# Side-chain replacements in a nanobody directed at an FtsK gamma domain-containing protein

The target was an FtsK gamma domain-containing protein from Oxalobacteraceae.

Target sequence: MHTESSGAGIGAVDPLLAQACAWIGQLRCAGEEILLYPVSRLQRQFRVGYSRSCALAQALARRGEWVIGFTEDGTRFARLALPAPEVPA

Starting nanobody, numbered sequentially along the chain: QVQLQESGGGLVQPGGSLRLSCAASGFTVSKSVLSWVRQAPGEGREWVSVIFGKKGSVYYVDSVKGRFTIARDNVKNTLYLLMDSLKSDDTAVYYCAKYEVRRGGLSGPYWGQGTQVTVSS

The predicted pose of the binder on its target:
Amino acid sequence: MHTESSGAGIGAVDPLLAQACAWIGQLRCAGEEILLYPVSRLQRQFRVGYSRSCALAQALARRGEWVIGFTEDGTRFARLALPAPEVPA
Amino acid sequence: QVQLQESGGGLVQPGGSLRLSCAASGFTVSKSVLSWVRQAPGEGREWVSVIFGKKGSVYYVDSVKGRFTIARDNVKNTLYLLMDSLKSDDTAVYYCAKYEVRRGGLSGPYWGQGTQVTVSS
Repeated sequence: MHTESSGAGIGAVDPLLAQACAWIGQLRCAGEEILLYPVSRLQRQFRVGYSRSCALAQALARRGEWVIGFTEDGTRFARLALPAPEVPA
Repeated sequence: QVQLQESGGGLVQPGGSLRLSCAASGFTVSKSVLSWVRQAPGEGREWVSVIFGKKGSVYYVDSVKGRFTIARDNVKNTLYLLMDSLKSDDTAVYYCAKYEVRRGGLSGPYWGQGTQVTVSS
């Protein structure tokens, strides 16, 4: 059993989700657009296992913090939301 | 200095073909993360295709799979988008983009100025 992370009512949100959103914001402000192996990156950043990292990755995608994609040979990547450009896009 | 210059756009009938070119300078296309992005009037921008690094793994948005091919020419240091079976929905300004490799990920991109593709009967 894990720590008392839920505390709230039904369908409690992973308490790391707020920190993950903030971390994505920091990466976006630093100009990062694409992360390769985003689940592995979450595992290292937050020191959590694969299953929890997958759930966080999906939660981040549902919130629009990133979009998960796969290359044709199966490499997983995440595209961060682009900043509002002045010209082409 | 990184520079990207697109060309090869134009007016074409539905079912037609075009080849877009993106002449690159200041970096080597064969080792870079490069993409084609398009923007139709009144819409947000959409990735069309990405080619990743030296290995050259590729991604295509579903709407162009089987019709478009991304490719690199190391001799000419040029990125291409080969477009077949064009539809009116493909009408857009097409941009090539180059990402910078940094610790922790890919940043940027550097953009070209775009080339107009118009598919109309």

All structures and changes in binding described here were computed, and none was measured.

(1) The first variant changed Ser57 to Leu and Val58 to His in the nanobody's CDR2, and it ranked lower than the starting design. Ser57 had rested against target Thr71 and hydrogen-bonded to Asp73, while Val58 had lain against target Glu72 and paired with its backbone. The variant could not be placed reliably on the target. Leucine lacks the serine hydroxyl, a plausible cost, although the two replacements were not separated.

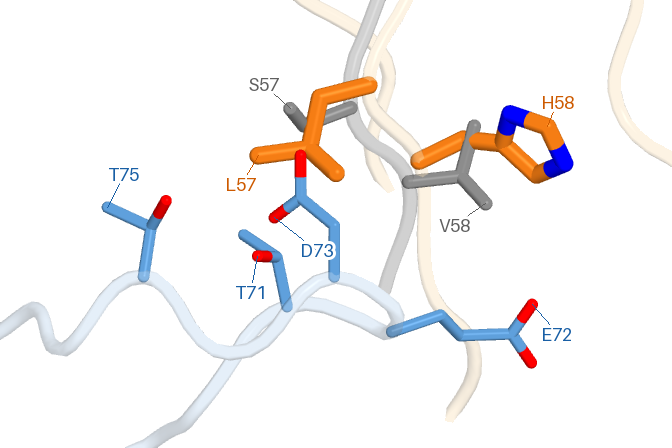
Ser57 to Leu and Val58 to His, overlaid on the earlier pose near target Thr71, Glu72 and Asp73, with old side chains gray, new ones orange and target residues blue. In every panel, a dashed line is a polar contact in that particular model; the discussion ignores those that don't recur across predictions.

(2) Replacing Phe52 with Tyr in CDR2 and Pro109 with Ser in CDR3 was predicted to impair binding. Phe52 had nestled among target Leu36, Thr71 and Phe77, whereas Pro109 had only grazed target Glu33. No dependable complex emerged. An added hydroxyl may suit that largely nonpolar patch poorly, or the loss of proline may have loosened CDR3.

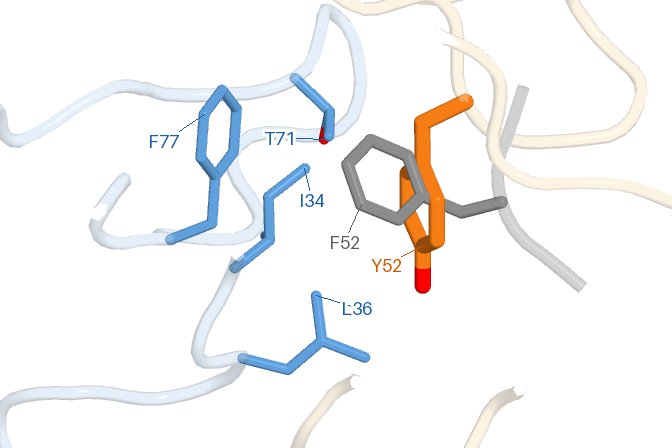
Phe52 to Tyr, with target Ile34, Leu36, Thr71 and Phe77.

(3) A variant carrying Ser57 to Arg and Val58 to Arg was inferior by the score. Its position on the target was uncertain. The original residues had met the acidic target pair Glu72 and Asp73, which might seem to invite arginine, but charge complementarity apparently could not substitute for the close fit of shorter side chains.

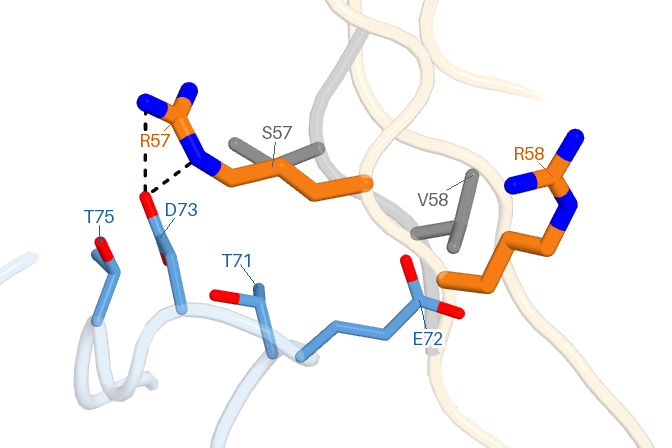
Ser57 to Arg and Val58 to Arg, with target Thr71, Glu72 and Asp73.

(4) Arg103 to Lys, in CDR3, left the ranking essentially unchanged and was not kept. Both side chains merely brushed target Glu32, so exchanging one positive residue for another altered little at the interface.

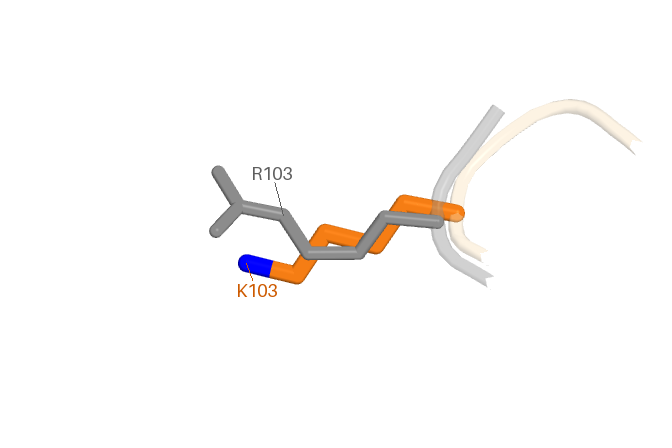
Arg103 to Lys, with no target residue near enough to be drawn.

(5) With Val58 to Thr in CDR2 and Gly104 to Pro in CDR3, the nanobody ranked lower. The backbones of Val58 and Gly104 had hydrogen-bonded to target Glu72 and Arg41, respectively, and the variant gave no trustworthy arrangement for comparison. Proline restricts the backbone and may have distorted CDR3, though it was not tested alone.

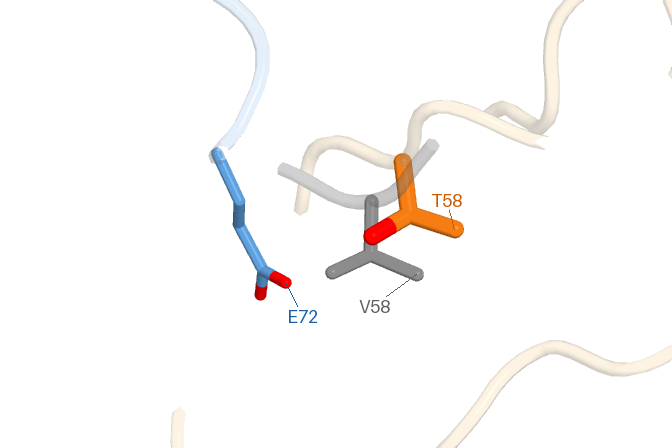
Val58 to Thr, beside target Glu72.

(6) Gly104 to Met scored about level with the starting design, which remained the current lead. Methionine preserved the backbone hydrogen bond to target Arg41 and reached Leu27 on a target helix, while nanobody Arg103 gained a backbone hydrogen bond to the same arginine. These additions brought no clear benefit, perhaps because ordering a flexible side chain carries its own cost.

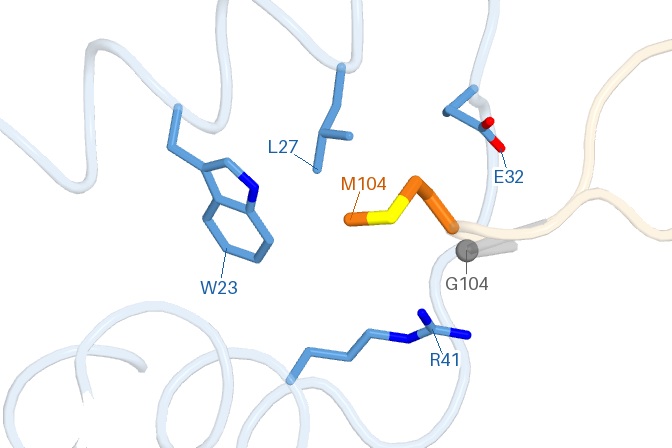
Gly104 to Met, with target Trp23, Leu27, Glu32 and Arg41.

(7) Changing Gly108 to Ala in CDR3 was predicted to improve binding, and this variant became the current lead. The glycine's backbone hydrogen bond with target Gly31 gave way to faint contact with target Glu33 and Glu86, and nanobody Phe52 gained packing against target Ile34. The local contacts did not explain the gain; alanine may have steadied the loop by limiting its flexibility.

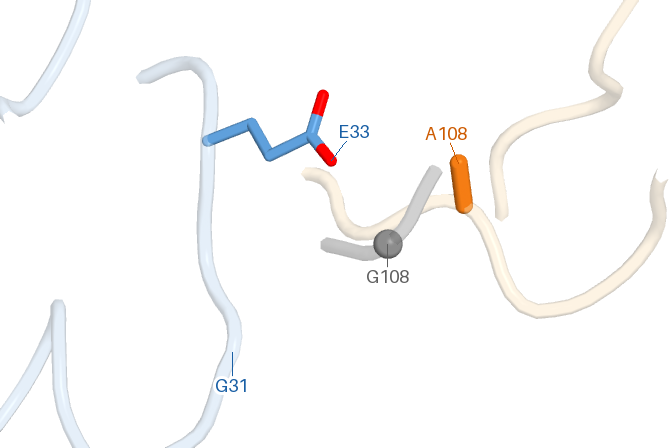
Gly108 to Ala, with target Gly31 and Glu33.

(8) Tyr59 to Val, in CDR2, ranked far lower than the current lead. The tyrosine had leaned on Phe77 in a target strand, and without it no convincing binding mode was found. A short, branched side chain probably could not reproduce the reach and surface of the aromatic ring.

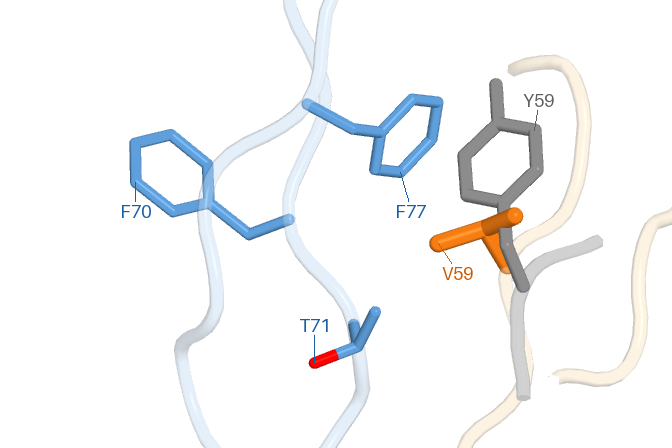
Tyr59 to Val, with target Phe70, Thr71 and Phe77.

(9) The single replacement Ser57 to Gly was inferior by the score. Packing against target Thr71 and the hydrogen bond to Asp73 dwindled to marginal contact, and nanobody Lys55 lost its salt bridge to that aspartate. New contact between framework Tyr95 and target Val87 did not compensate. The serine therefore appeared to help hold CDR2 against the acidic target loop.

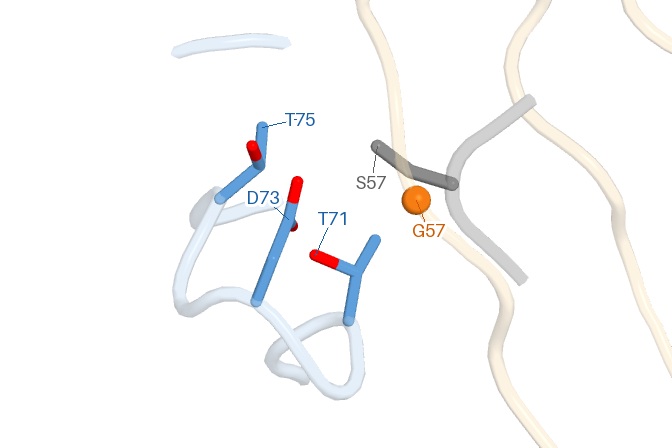
Ser57 to Gly, with target Thr71, Asp73 and Thr75.

(10) Combining Tyr59 to Arg with Arg102 to Leu in CDR3 was predicted to impair binding severely. Tyr59 had packed against target Phe77, whereas Arg102 had only skimmed target Ala30 and Glu32. The new complex was too uncertain to interpret. Loss of the aromatic ring would fit the result with valine, but a contribution from Leu102 could not be excluded.

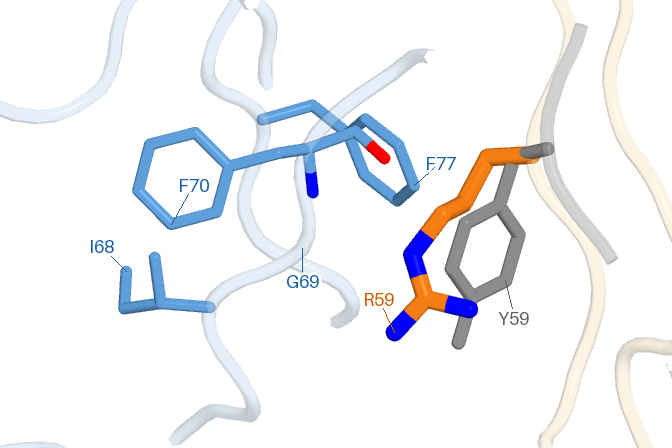
Tyr59 to Arg, with target Ile68, Gly69, Phe70 and Phe77.

(11) Phe52 to Asn, together with Leu106 to Arg in CDR3, ranked much lower. Phe52 had covered target Ile34, Leu36, Thr71 and Phe77. Leu106 had also packed against target Ile34, forming backbone hydrogen bonds with it and Glu33. No reliable placement was obtained, plausibly because both replacements brought polar groups to a hydrophobic surface.

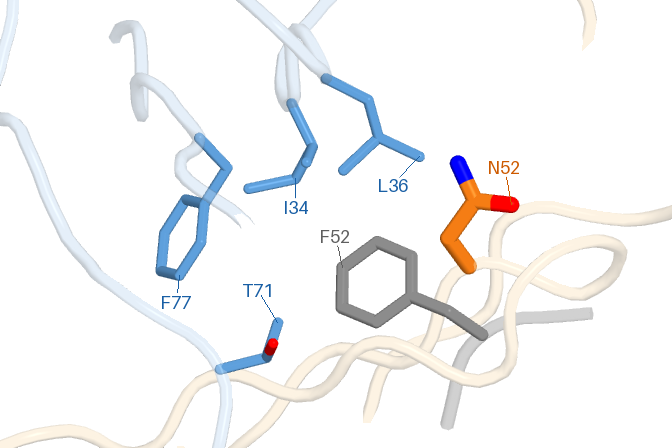
Phe52 to Asn, with target Ile34, Leu36, Thr71 and Phe77.

(12) The variant bearing Val58 to Thr and Gly104 to Phe ranked higher and became the current lead, with Ala108 retained. Thr58 kept the backbone hydrogen bond with target Glu72 but lost the packing there. Gly104 had by then only grazed target Leu35 and Arg41, whereas Phe104 lay against the target's helical residues Trp23, Leu27 and Arg41 and made a backbone hydrogen bond to Glu32. A rigid ring suits such nonpolar and planar neighbours, and it engaged more of them than methionine had. This was a plausible source of the gain, although neither replacement was tested alone.

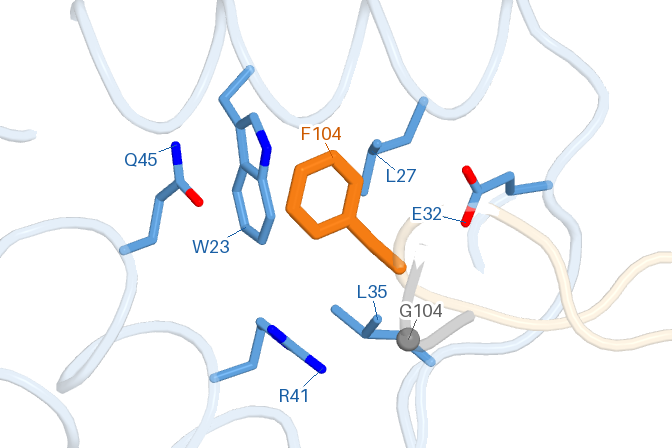
Gly104 to Phe, with target Trp23, Leu27, Glu32 and Arg41.

(13) Introducing Phe52 to Trp and Thr58 to Asn gave a variant far inferior by the score. Its binding geometry remained unresolved. Tryptophan may have been too large for the site among target Ile34, Leu36, Thr71 and Phe77, or asparagine may have disturbed the backbone pairing with target Glu72.

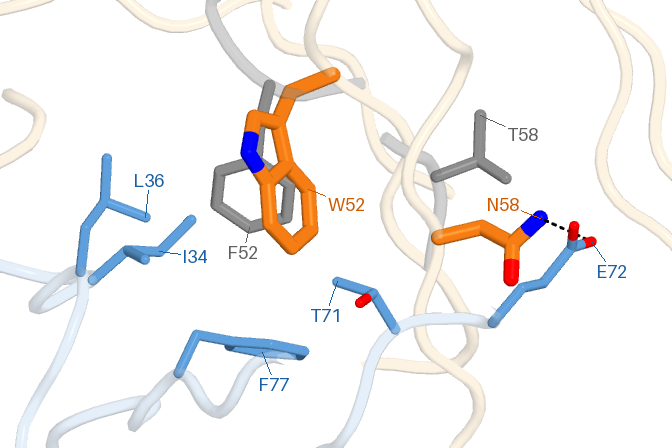
Phe52 to Trp and Thr58 to Asn, with target Ile34, Leu36, Thr71, Glu72 and Phe77.

(14) Tyr99 to Ala and Gly105 to Ala, both in CDR3, were together predicted to impair binding greatly. Tyr99 had packed against target Glu33 and Ile34 and hydrogen-bonded to the former, while Gly105 had made a backbone hydrogen bond to target Glu32. The variant could not be positioned with confidence. It lacked the tyrosine's ring and hydroxyl, and the methyl group at position 105 may also have strained the loop.

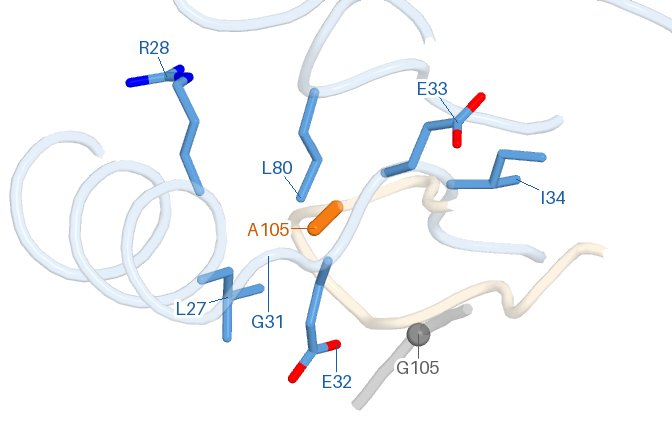
Gly105 to Ala, overlaid on the earlier pose near target Gly31, Glu32, Glu33 and Ile34.

(15) Pairing Arg102 to Lys with Phe104 to Arg produced a much lower ranking. Lys102 maintained contact with target Glu32 and added a hydrogen bond to the backbone of Ala30. Arg104 touched target Leu27 and Glu32 and made backbone hydrogen bonds to Glu32 and Arg41, but no longer packed against Trp23 or Arg41. Nanobody Trp47 and Tyr99 also lost their hydrogen bonds to target Glu33. A positive charge near target Arg41 was probably a poor substitute for the ring, though its effect was not isolated.

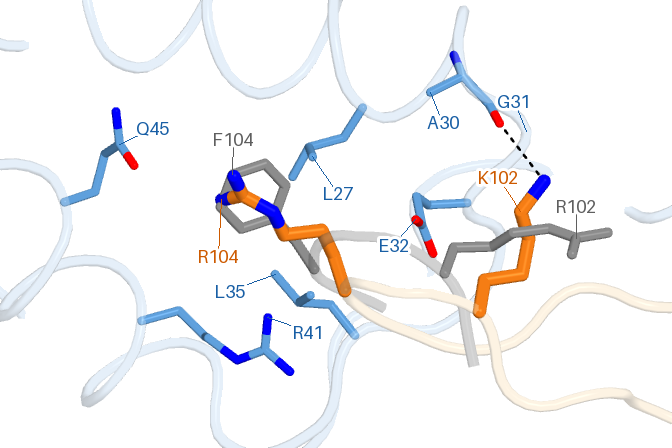
Phe104 to Arg and Arg102 to Lys, with target Leu27, Ala30, Glu32 and Arg41.

(16) On its own, Gly105 to Tyr was markedly inferior by the score. Tyrosine traded the backbone hydrogen bond to target Glu32 for packing against Glu32 and Leu35, and nanobody Phe104 newly paired with the backbone of target Leu36. However, nanobody Phe52 lost its packing against that leucine, and Trp47 and Tyr99 lost their hydrogen bonds to target Glu33. The added bulk seemed to have shifted the wider interface.

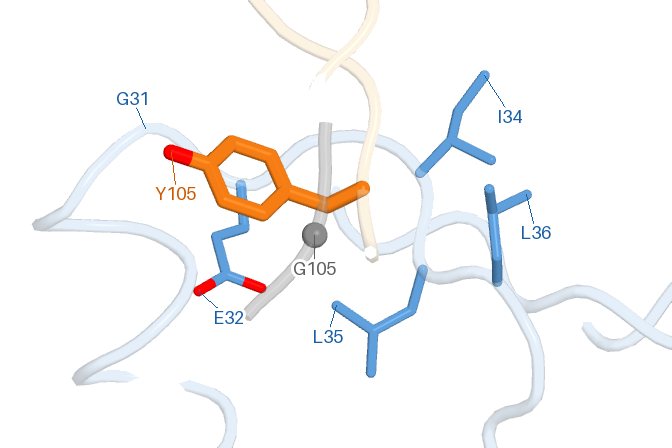
Gly105 to Tyr, with target Glu32, Ile34, Leu35 and Leu36.

(17) Tyr99 to His ranked far below the current lead. Histidine retained only a glancing contact with target Ile34 and lost the tyrosine's interactions with Glu33. Framework Trp47 also lost its hydrogen bond to target Glu33 and its packing against Phe77. A new salt bridge from nanobody Arg102 to target Glu86 and a backbone hydrogen bond from Ala108 to target Glu33 did not offset this, suggesting that tyrosine's length and hydroxyl mattered.

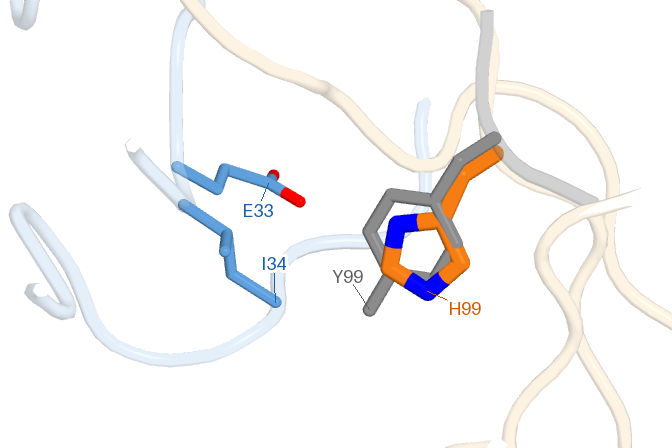
Tyr99 to His, with target Glu33 and Ile34.

The best design overall was variant 12, which carried Val58 to Thr, Gly104 to Phe and Gly108 to Ala. It ranked far higher than the starting nanobody, and its interface was predicted with moderate confidence.

Final sequence: QVQLQESGGGLVQPGGSLRLSCAASGFTVSKSVLSWVRQAPGEGREWVSVIFGKKGSTYYVDSVKGRFTIARDNVKNTLYLLMDSLKSDDTAVYYCAKYEVRRFGLSAPYWGQGTQVTVSS

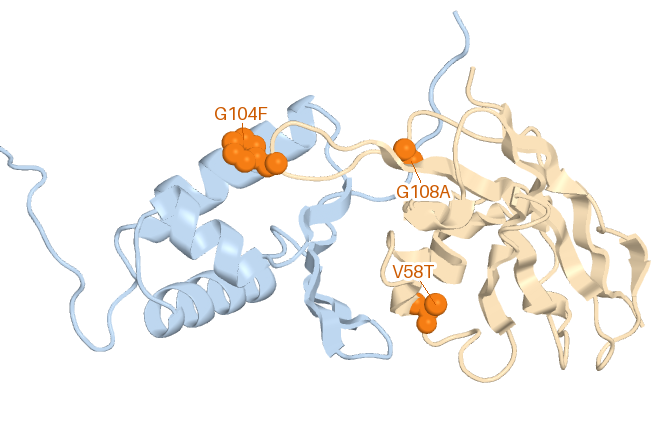
The whole final complex, with the target pale blue, the nanobody pale orange and the side chains that differ from the start as orange spheres.

Taken together, the predictions favored a binder that covered target Ile34, Leu36 and Phe77 with aromatic and nonpolar side chains, supplied here by Trp47, Phe52, Tyr59, Tyr99 and Leu106. Around this core they favored hydrogen bonds from Trp47 and Tyr99 to target Glu33, and a small hydroxyl-bearing residue at binder position 57 that joined Lys55 in engaging target Asp73. Valine or threonine at position 58 supported backbone pairing with target Glu72. In CDR3, the preferred combination was phenylalanine at 104, facing target Trp23, Leu27 and Arg41, with glycine at 105 and alanine at 108.

Single replacements argued against shrinking binder Tyr59 or Tyr99, removing the Ser57 side chain, or placing a bulky residue at 105. Paired replacements argued, less directly, against larger or more polar residues at 52, large side chains at 57 and 58, proline or arginine at 104, and arginine at 106. Despite the target's acidic loops, no variant that added positive charge ranked higher.